# Nanobody variants against a pectinesterase inhibitor domain

The target is a pectinesterase inhibitor domain-containing protein from Nepetoideae.

Target sequence: MSSTMWLCVAVVAAGFMASASASASASFCDTADDKVLCRQLVGSAGTWAKAMTNALNGVQKRAEGGKSVADVVAAKLPADVLPQTKDAIVSTCHWGYDNIMDNVKECIEFVKDDPTSALKSHLSAMSYSDCTDGLSEFNLSVPEATQFDDEMQKLSSALLAVAEKRP

Starting nanobody, numbered sequentially along the chain: QWQLVESGGGLVQAGGSLRLSCTASGFDFDGLRFGWYRQTAGNEREWVAFILNGRNTLYADSVKGRFTISRDNAKNTVYLQMNSLKPEDTAVYYCATFLQTIPGREDYWGQGTPVTVSS

A model of the two together, with the target as the first chain:
């Protein structure tokens, strides 16, 4: 038996397995604005339910960084900002990031069964920019918050794109 | 259809009070953040207050202590209670929210309710 026949069989089998997995995960991101970010969130999921759950869990984990961002905001607000205004802005940042995590956690329940399409409506209503909106309303800016909330906006958009692919 | 409708504006004397309402339809109201904004002739819209879905509130310094934003999720309604009104509060008042879409954020505005505070 030639070694050439054995090598041909092994190559074909490996190619099929890799191709099928990559194709399924890529299709869940077809409508995404940032397809690279979307594919990172869904991972190598073979089903929509796993892709959607992976994406929701990934966003929840990234939203955990918001506590550190809120602490940076507290440290960087100008000294001439009124103490009550400072407290209100910082509290808004904490509440906004906690609300993202709570909303995403609630959305995981809609992966299993969603007769009213609550998944898409919750993701559309999710408030991802409360911290920077609060800052900008007082003509303030903290780059760490701007970067983080811009990331949250992109992640929220990716969640919607995956949700649209529900079979 | 998504719709925001403001009401409760009118003419009031300085020191008086008004309560504005904003009723939302077609939205997942409980999940949304709402804001009140105001606009005088020839100027950009100025933020007044917002309320989160958890009832957390934030106010512009110019209205703090005089205005109160609140929500009634059972009635799909946001309120702005305006006390100790001043002529400087004269404006068209708008409520607003936003939705996330795949390309980006989409803002939704009511048509406004005019408030006139006379001296």
């Amino acid at each position: 038996m030639s070694s050439t026949m054995w090598l041909c069989v092994a190559v074909v089998a490996a190619g099929f397995m890799a191709s099928a997995s990559a194709s399924a995960s890529a299709s869940f991101c077809d409508t995404a604005d940032d397809k690279v970010l979307c594919r990172q969130l869904v991972g190598s999921a073979g089903t929509w339910a796993k892709a959607m759950t992976n994406a929701l869990n990934g966003v929840q984990k990234r939203a955990e960084g918001g506590k550190s961002v809120a602490d940076v905001v507290a440290a960087k607000l100008p000294a001439d900002v009124l103490p009550q205004t400072k407290d209100a802005i910082v509290s808004t940042c904490h509440w906004g990031y906690d609300n993202i995590m709570d909303n995403v956690k609630e959305c995981i329940e809609f992966v299993k069964d969603d007769p009213t399409s609550a998944l898409k409506s919750h993701l559309s209503a999710m408030s991802y920019s409360d911290c920077t909106d609060g800052l900008s309303e007082f003509n303030l800016s903290v780059p760490e918050a701007t970067q983080f909330d811009d990331e949250m906006q992109k992640l929220s958009s990716a969640l919607l794109a995956v949700a649209e692919k529900r079979p | 259809q998504w719709q925001l409708v403001e009401s409760g504006g009118g003419l009031v004397q300085a020191g008086g009070s008004l309560r504005l309402s904003c009723t939302a339809s077609g939205f997942d109201f409980d999940g949304l953040r709402f804001g009140w904004y105001r606009q005088t002739a020839g100027n950009e819209r100025e933020w007044v207050a917002f309320i989160l879905n958890g009832r957390n509130t934030l106010y512009a310094d110019s209205v703090k202590g005089r205005f109160t934003i609140s929500r009634d999720n059972a009635k799909n309604t946001v309120y702005l209670q305006m006390n100790s009104l001043k002529p400087e509060d004269t404006a068209v008042y708008y409520c607003a929210t936003f939705l996330q879409t795949i390309p980006g954020r989409e803002d939704y505005w009511g048509q406004g309710t005019p408030v006139t505070v006379s001296s």

All structures and binding effects described here are computed predictions, not laboratory measurements.

## Across the three binding loops

Q: Binder R33 forms salt bridges with target D130 and D133, and binder N53 hydrogen-bonds to target N99. What does R33->K/N53->P do?

A: The variant is predicted to bind more tightly than the start and becomes the current lead. K33, still positive, keeps both salt bridges, while P53 rests against target W95. Proline's ring may suit that aromatic surface, but neither substitution can be credited alone.

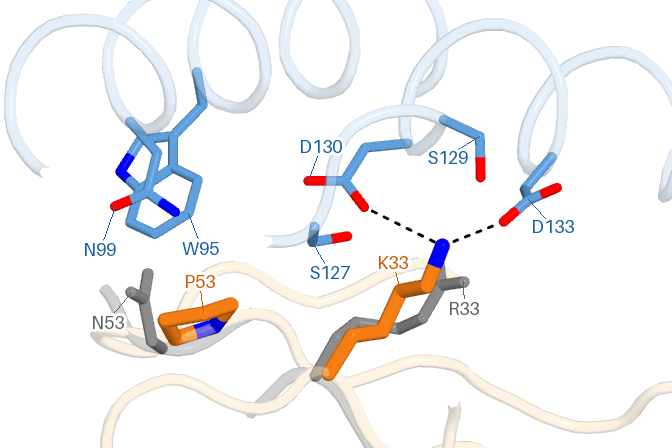
R33->K/N53->P near target W95, D130 and D133, with old side chains gray, new ones orange and target residues blue. These views use one predicted model apiece and draw its polar contacts as dashes; the text goes by what most predictions agree on, which may be fewer bonds.

Q: Binder L58 touches target A88, G134 and F138. Binder I102 contacts target T31, A32, L160, A161 and E164, and its backbone hydrogen-bonds to S157. How does L58->Q/I102->H fare?

A: It scores below the current lead. Q58 hydrogen-bonds to target T92 and G134, and H102 to target T31 and E164. These bonds may not repay the cost of burying polar groups in largely nonpolar surroundings.

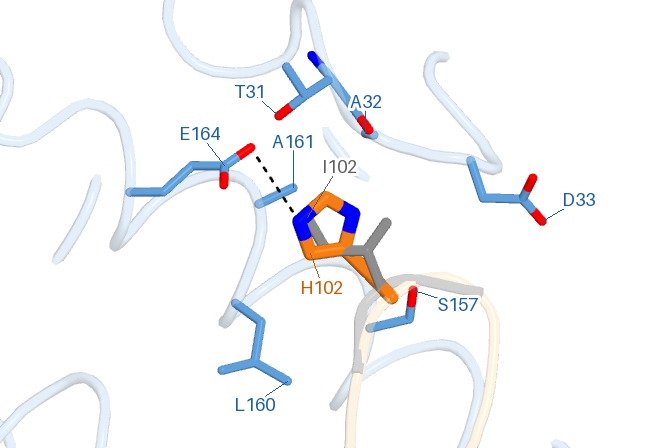
I102->H beside target T31, L160, A161 and E164.

Q: What about I102->L alone, where isoleucine spans the target's T31 loop and L160 helix?

A: Predicted binding is far weaker. L102 retains only target L160 and A161, losing the loop contacts and the bond to S157. The two side chains are equal in size, so the position of the branch probably matters.

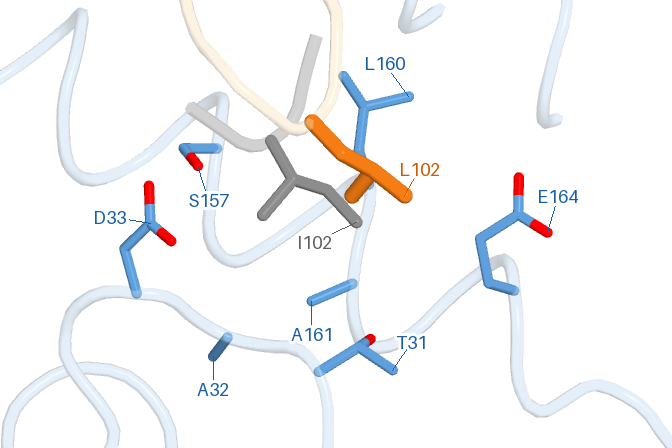
I102->L among target T31, A32, L160 and A161.

Q: Binder L58 lies against target A88, G134 and F138. What follows from L58->F?

A: This substitution is expected to hurt badly. No reliable binding arrangement emerges, so its contacts are unknown. The aromatic ring may be too bulky for the space leucine fills.

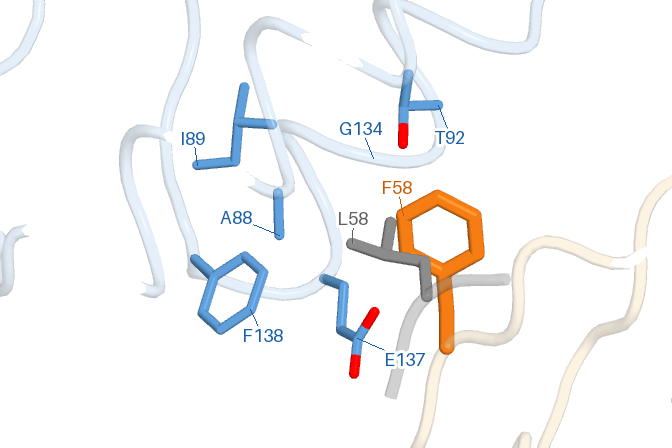
L58->F near target A88, G134 and F138.

## CDR1, CDR2 and the tip of CDR3

Q: Binder L32 touches target A125, and binder L52 meets target W95 and D130. What is the effect of L32->I/L52->G?

A: The variant scores far below the current lead and cannot be placed on the target with confidence. Glycine removes the side chain that covers W95, a plausible cost, though I32 may contribute.

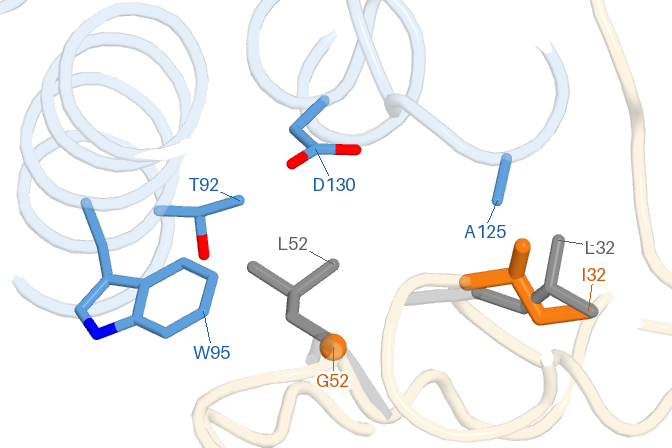
L32->I/L52->G overlaid on the lead's pose, near target W95, A125 and D130.

Q: Binder D30 has no consistent target contact, and binder G31 only grazes target A125. How does D30->E/G31->V compare?

A: It is predicted to boost binding greatly, and both substitutions join the current lead. V31 nestles against target H122, A125 and M126, and binder D28 gains a hydrogen bond to target S121. E30 still lacks a steady partner, so valine filling empty space is the likelier explanation, although it is not tested alone.

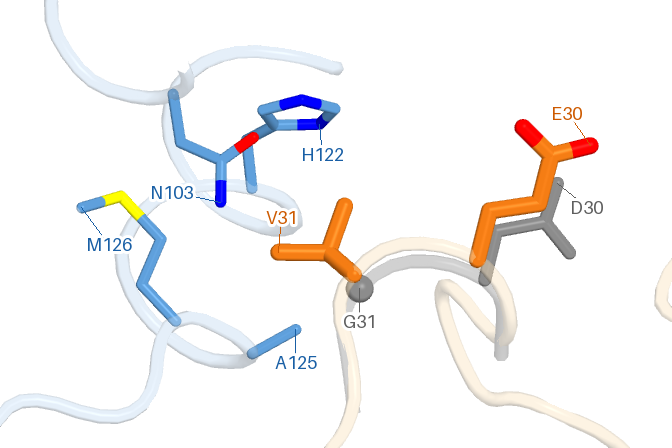
D30->E/G31->V beside target H122, A125 and M126.

Q: Binder D28 hydrogen-bonds to target S121 and H122, while binder I102 reaches from target T31 to E164. What happens with D28->P/I102->L?

A: The pair is predicted to destabilize the complex severely. P28 touches S121 but makes neither hydrogen bond, and L102 again holds only target L160 and A161. Since I102->L is already costly alone, proline's share is unclear.

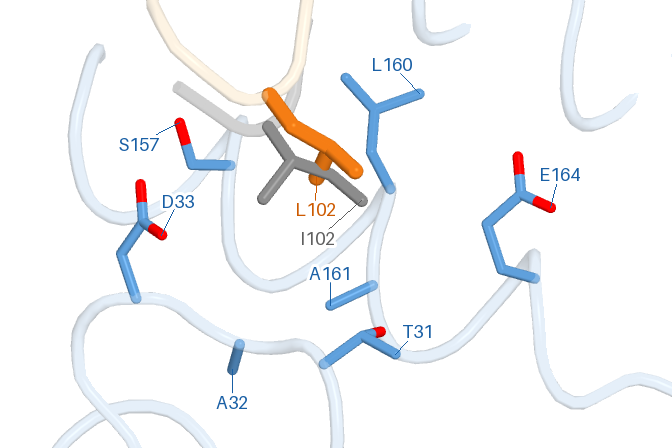
I102->L near target T31, S157, L160 and A161.

Q: Binder L52 contacts target T92, W95 and D130, and binder P103 brushes target S157. Where does L52->N/P103->G rank?

A: It scores below the current lead. N52 keeps only W95, which binder P53 also touches, while G103 stays at the fringe of S157. Polar asparagine probably covers this patch less well than leucine.

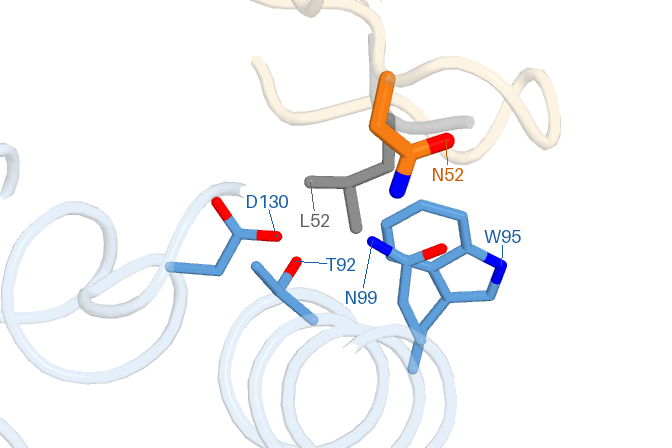
L52->N beside target T92, W95 and D130.

## Along CDR3

Q: Binder R105 hydrogen-bonds to target S129 and forms a salt bridge with D133. What does R105->K do?

A: It is predicted to diminish binding sharply, and the model settles on no dependable complex. Lysine keeps the charge, which suggests that arginine's reach and its several hydrogen-bond donors matter here.

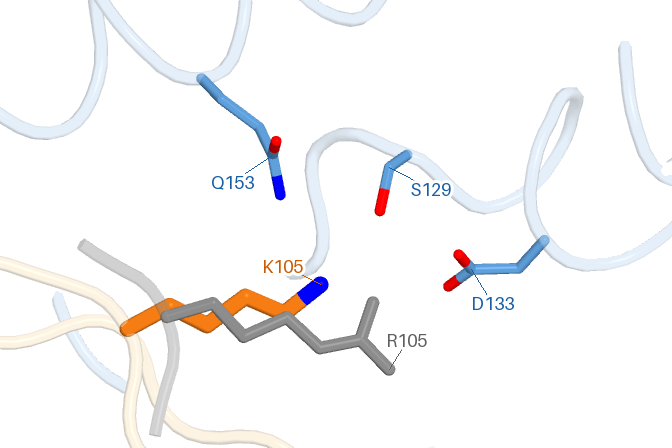
R105->K overlaid on the lead's pose, near target S129 and D133.

Q: Binder Q100 pairs backbone to backbone with target S124 and lies against S124 and Y128. How does Q100->F fare?

A: Much weaker binding is predicted. F100 keeps the backbone pairing and touches target M126, S127, Y128 and Q153, but binder I102 loses target T31 and A32, and binder L58 loses target I89. Accommodating the ring may shift the nanobody.

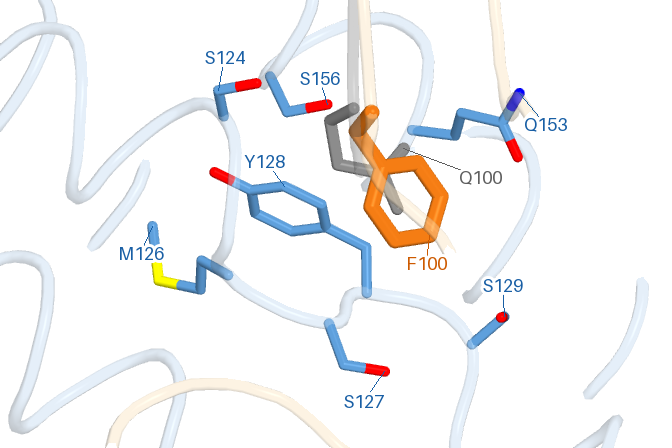
Q100->F among target S124, Y128 and Q153.

Q: What comes of R105->H, replacing the arginine that engages target S129 and D133?

A: The variant scores far below the current lead, with no trustworthy docked structure. Histidine is shorter and mostly uncharged at neutral pH, so it probably cannot reproduce the salt bridge.

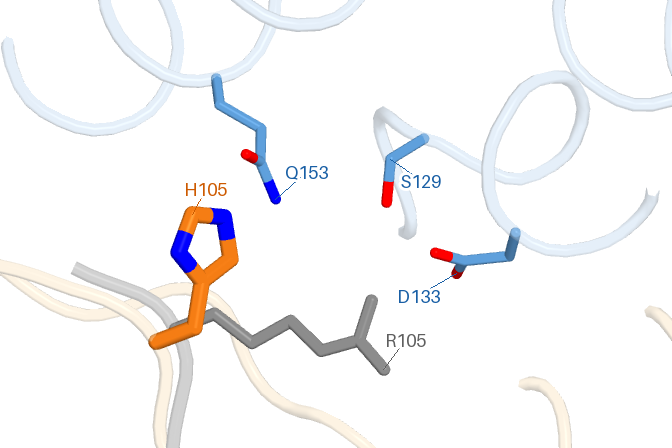
R105->H superimposed on the lead's pose, beside target S129 and D133.

Q: And Q100->K, where glutamine sits against target S124 and Y128?

A: This is expected to hurt greatly. K100 extends along target S156, S157 and L160, hydrogen-bonding to S157. However, binder I102 loses target T31 and A32, and binder Y37 loses a hydrogen bond to target E137. The local gains seem to come at the expense of fit elsewhere.

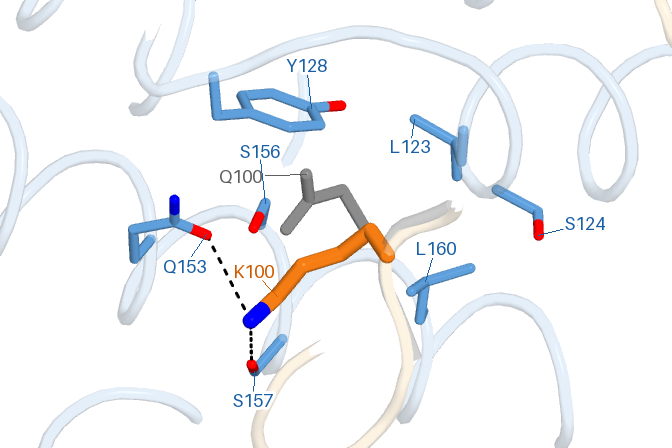
Q100->K near target Y128, S156, S157 and L160.

Q: Binder L99 only skims target S124 and A125. What is the effect of L99->S?

A: It is predicted to destabilize the complex strongly, leaving the binding position uncertain. Leucine's sparse contacts do not explain this. It may instead support the shape of CDR3.

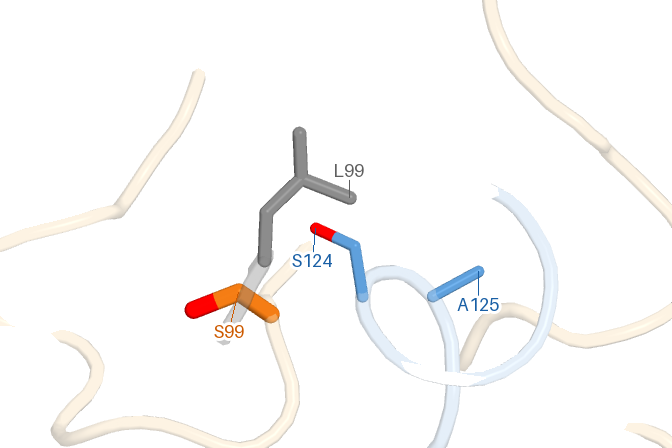
L99->S overlaid on the lead's pose, by target S124 and A125.

Q: How does Q100->V compare with the glutamine beside target S124 and Y128?

A: It scores far below the current lead. V100 keeps the backbone pairing, and the backbones of binder T101 and P103 gain hydrogen bonds, but binder I102 loses target T31 and its bond to S157. All three replacements of Q100 separate I102 from T31, suggesting that glutamine helps position the loop tip.

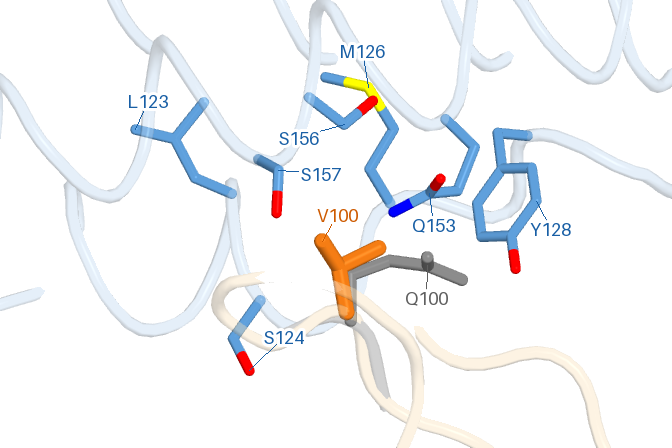
Q100->V among target S124, M126, Y128 and S157.

## Around the edges of the interface

Q: Binder L32 touches target A125, and the backbone of binder P53 hydrogen-bonds to target N99. What does L32->V/P53->T do?

A: The variant is predicted to bind far more weakly, and its placement is unresolved. Both variants with a beta-branched residue at position 32 fare badly, hinting at a preference for leucine, but each carries a second substitution.

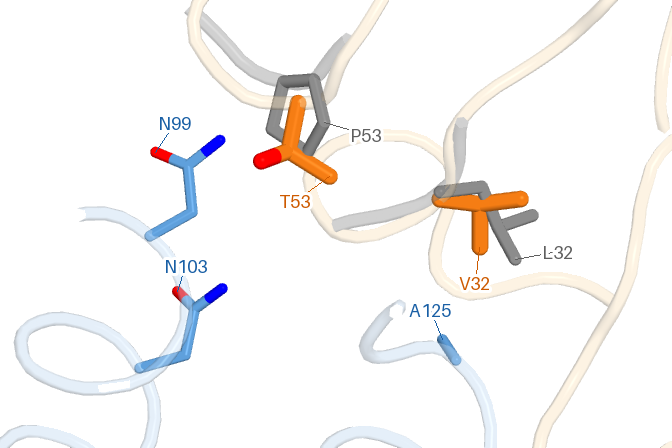
L32->V/P53->T laid onto the lead's pose, near target N99 and A125.

Q: Binder N56 leans on target W95. What follows from N56->S?

A: A large drop in binding is predicted. S56 still touches W95, binder Q100 gains a hydrogen bond to target S156, and binder I102 loses target A32. These small changes do not account for the result.

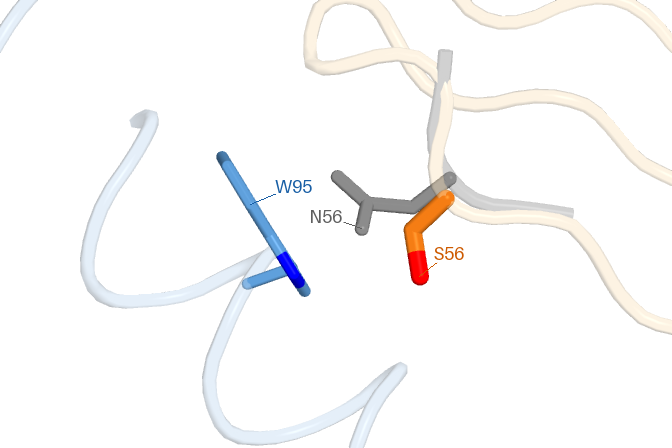
N56->S beside target W95.

Q: Binder P103 makes only glancing contact with target S157. How does P103->G fare alone?

A: It is expected to help and is carried into the current lead. G103 just brushes target D33, binder F98 gains contact with target S127, and binder I102 loses target A32. Glycine's flexibility may let CDR3 settle more comfortably. The result also points to L52->N as the harmful half of the earlier pair.

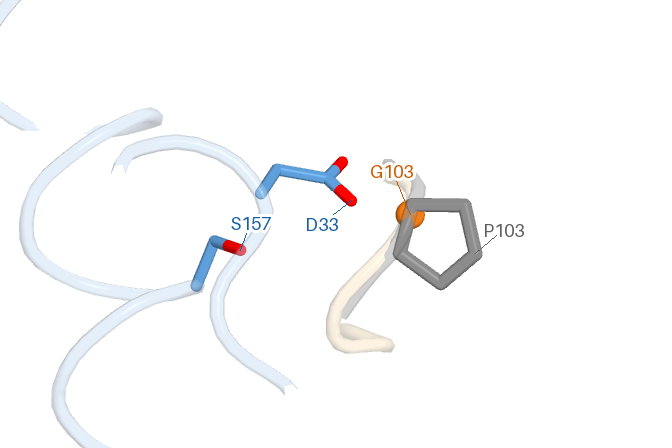
P103->G near target D33 and S157.

Q: Binder R55 has no steady target partner, while binder R105 engages target S129 and D133. What happens with R55->I/R105->G?

A: The variant scores far below the current lead and yields no reliable complex. Losing R105 is the likely cause, in line with its other replacements, though a contribution from I55 cannot be excluded.

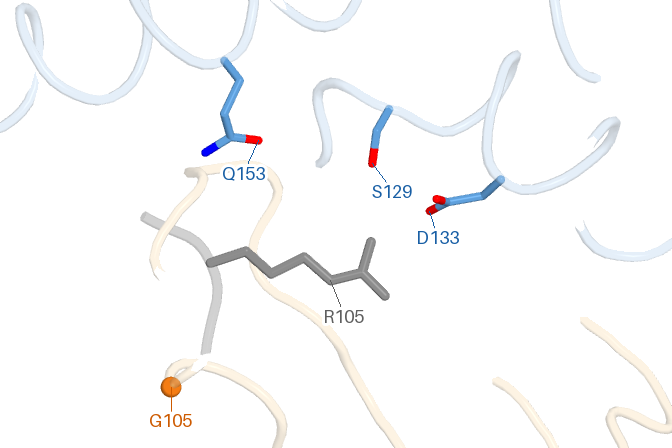
R105->G overlaid on the lead's pose, near target S129 and D133.

## The whole interface

The best design carries D30->E/G31->V/R33->K/N53->P/P103->G and is predicted to bind far more tightly than the start.

Final sequence: QWQLVESGGGLVQAGGSLRLSCTASGFDFEVLKFGWYRQTAGNEREWVAFILPGRNTLYADSVKGRFTISRDNAKNTVYLQMNSLKPEDTAVYYCATFLQTIGGREDYWGQGTPVTVSS

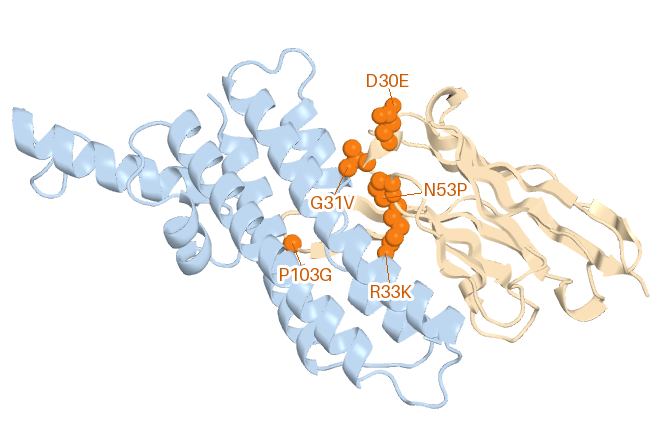
The final complex, with the target pale blue, the binder pale orange and side chains that differ from the start as orange spheres.

The predictions favor positive charge facing target D130 and D133. Lysine serves at binder position 33, while position 105 prefers arginine to every alternative tried. Elsewhere in CDR3, they favor leucine at 99, glutamine at 100 against target S124 and Y128, isoleucine at 102 between target T31 and L160, and flexible glycine at 103.

Moderately sized nonpolar side chains suit the other patches: binder V31 and L32 around target A125, binder L52 on target W95, and binder L58 between target A88 and F138. Binder D28 and N56 add hydrogen bonds, while binder W47, F50, D61, K64 and F98 make contacts whose importance is untested.

The predictions disfavor a polar residue at binder position 52, an aromatic ring at 58, serine at 56 or 99, and substitutions that draw binder I102 away from target T31. Even conservative swaps such as I102->L and R105->K score poorly, so side-chain shape appears to matter alongside charge and hydrophobicity.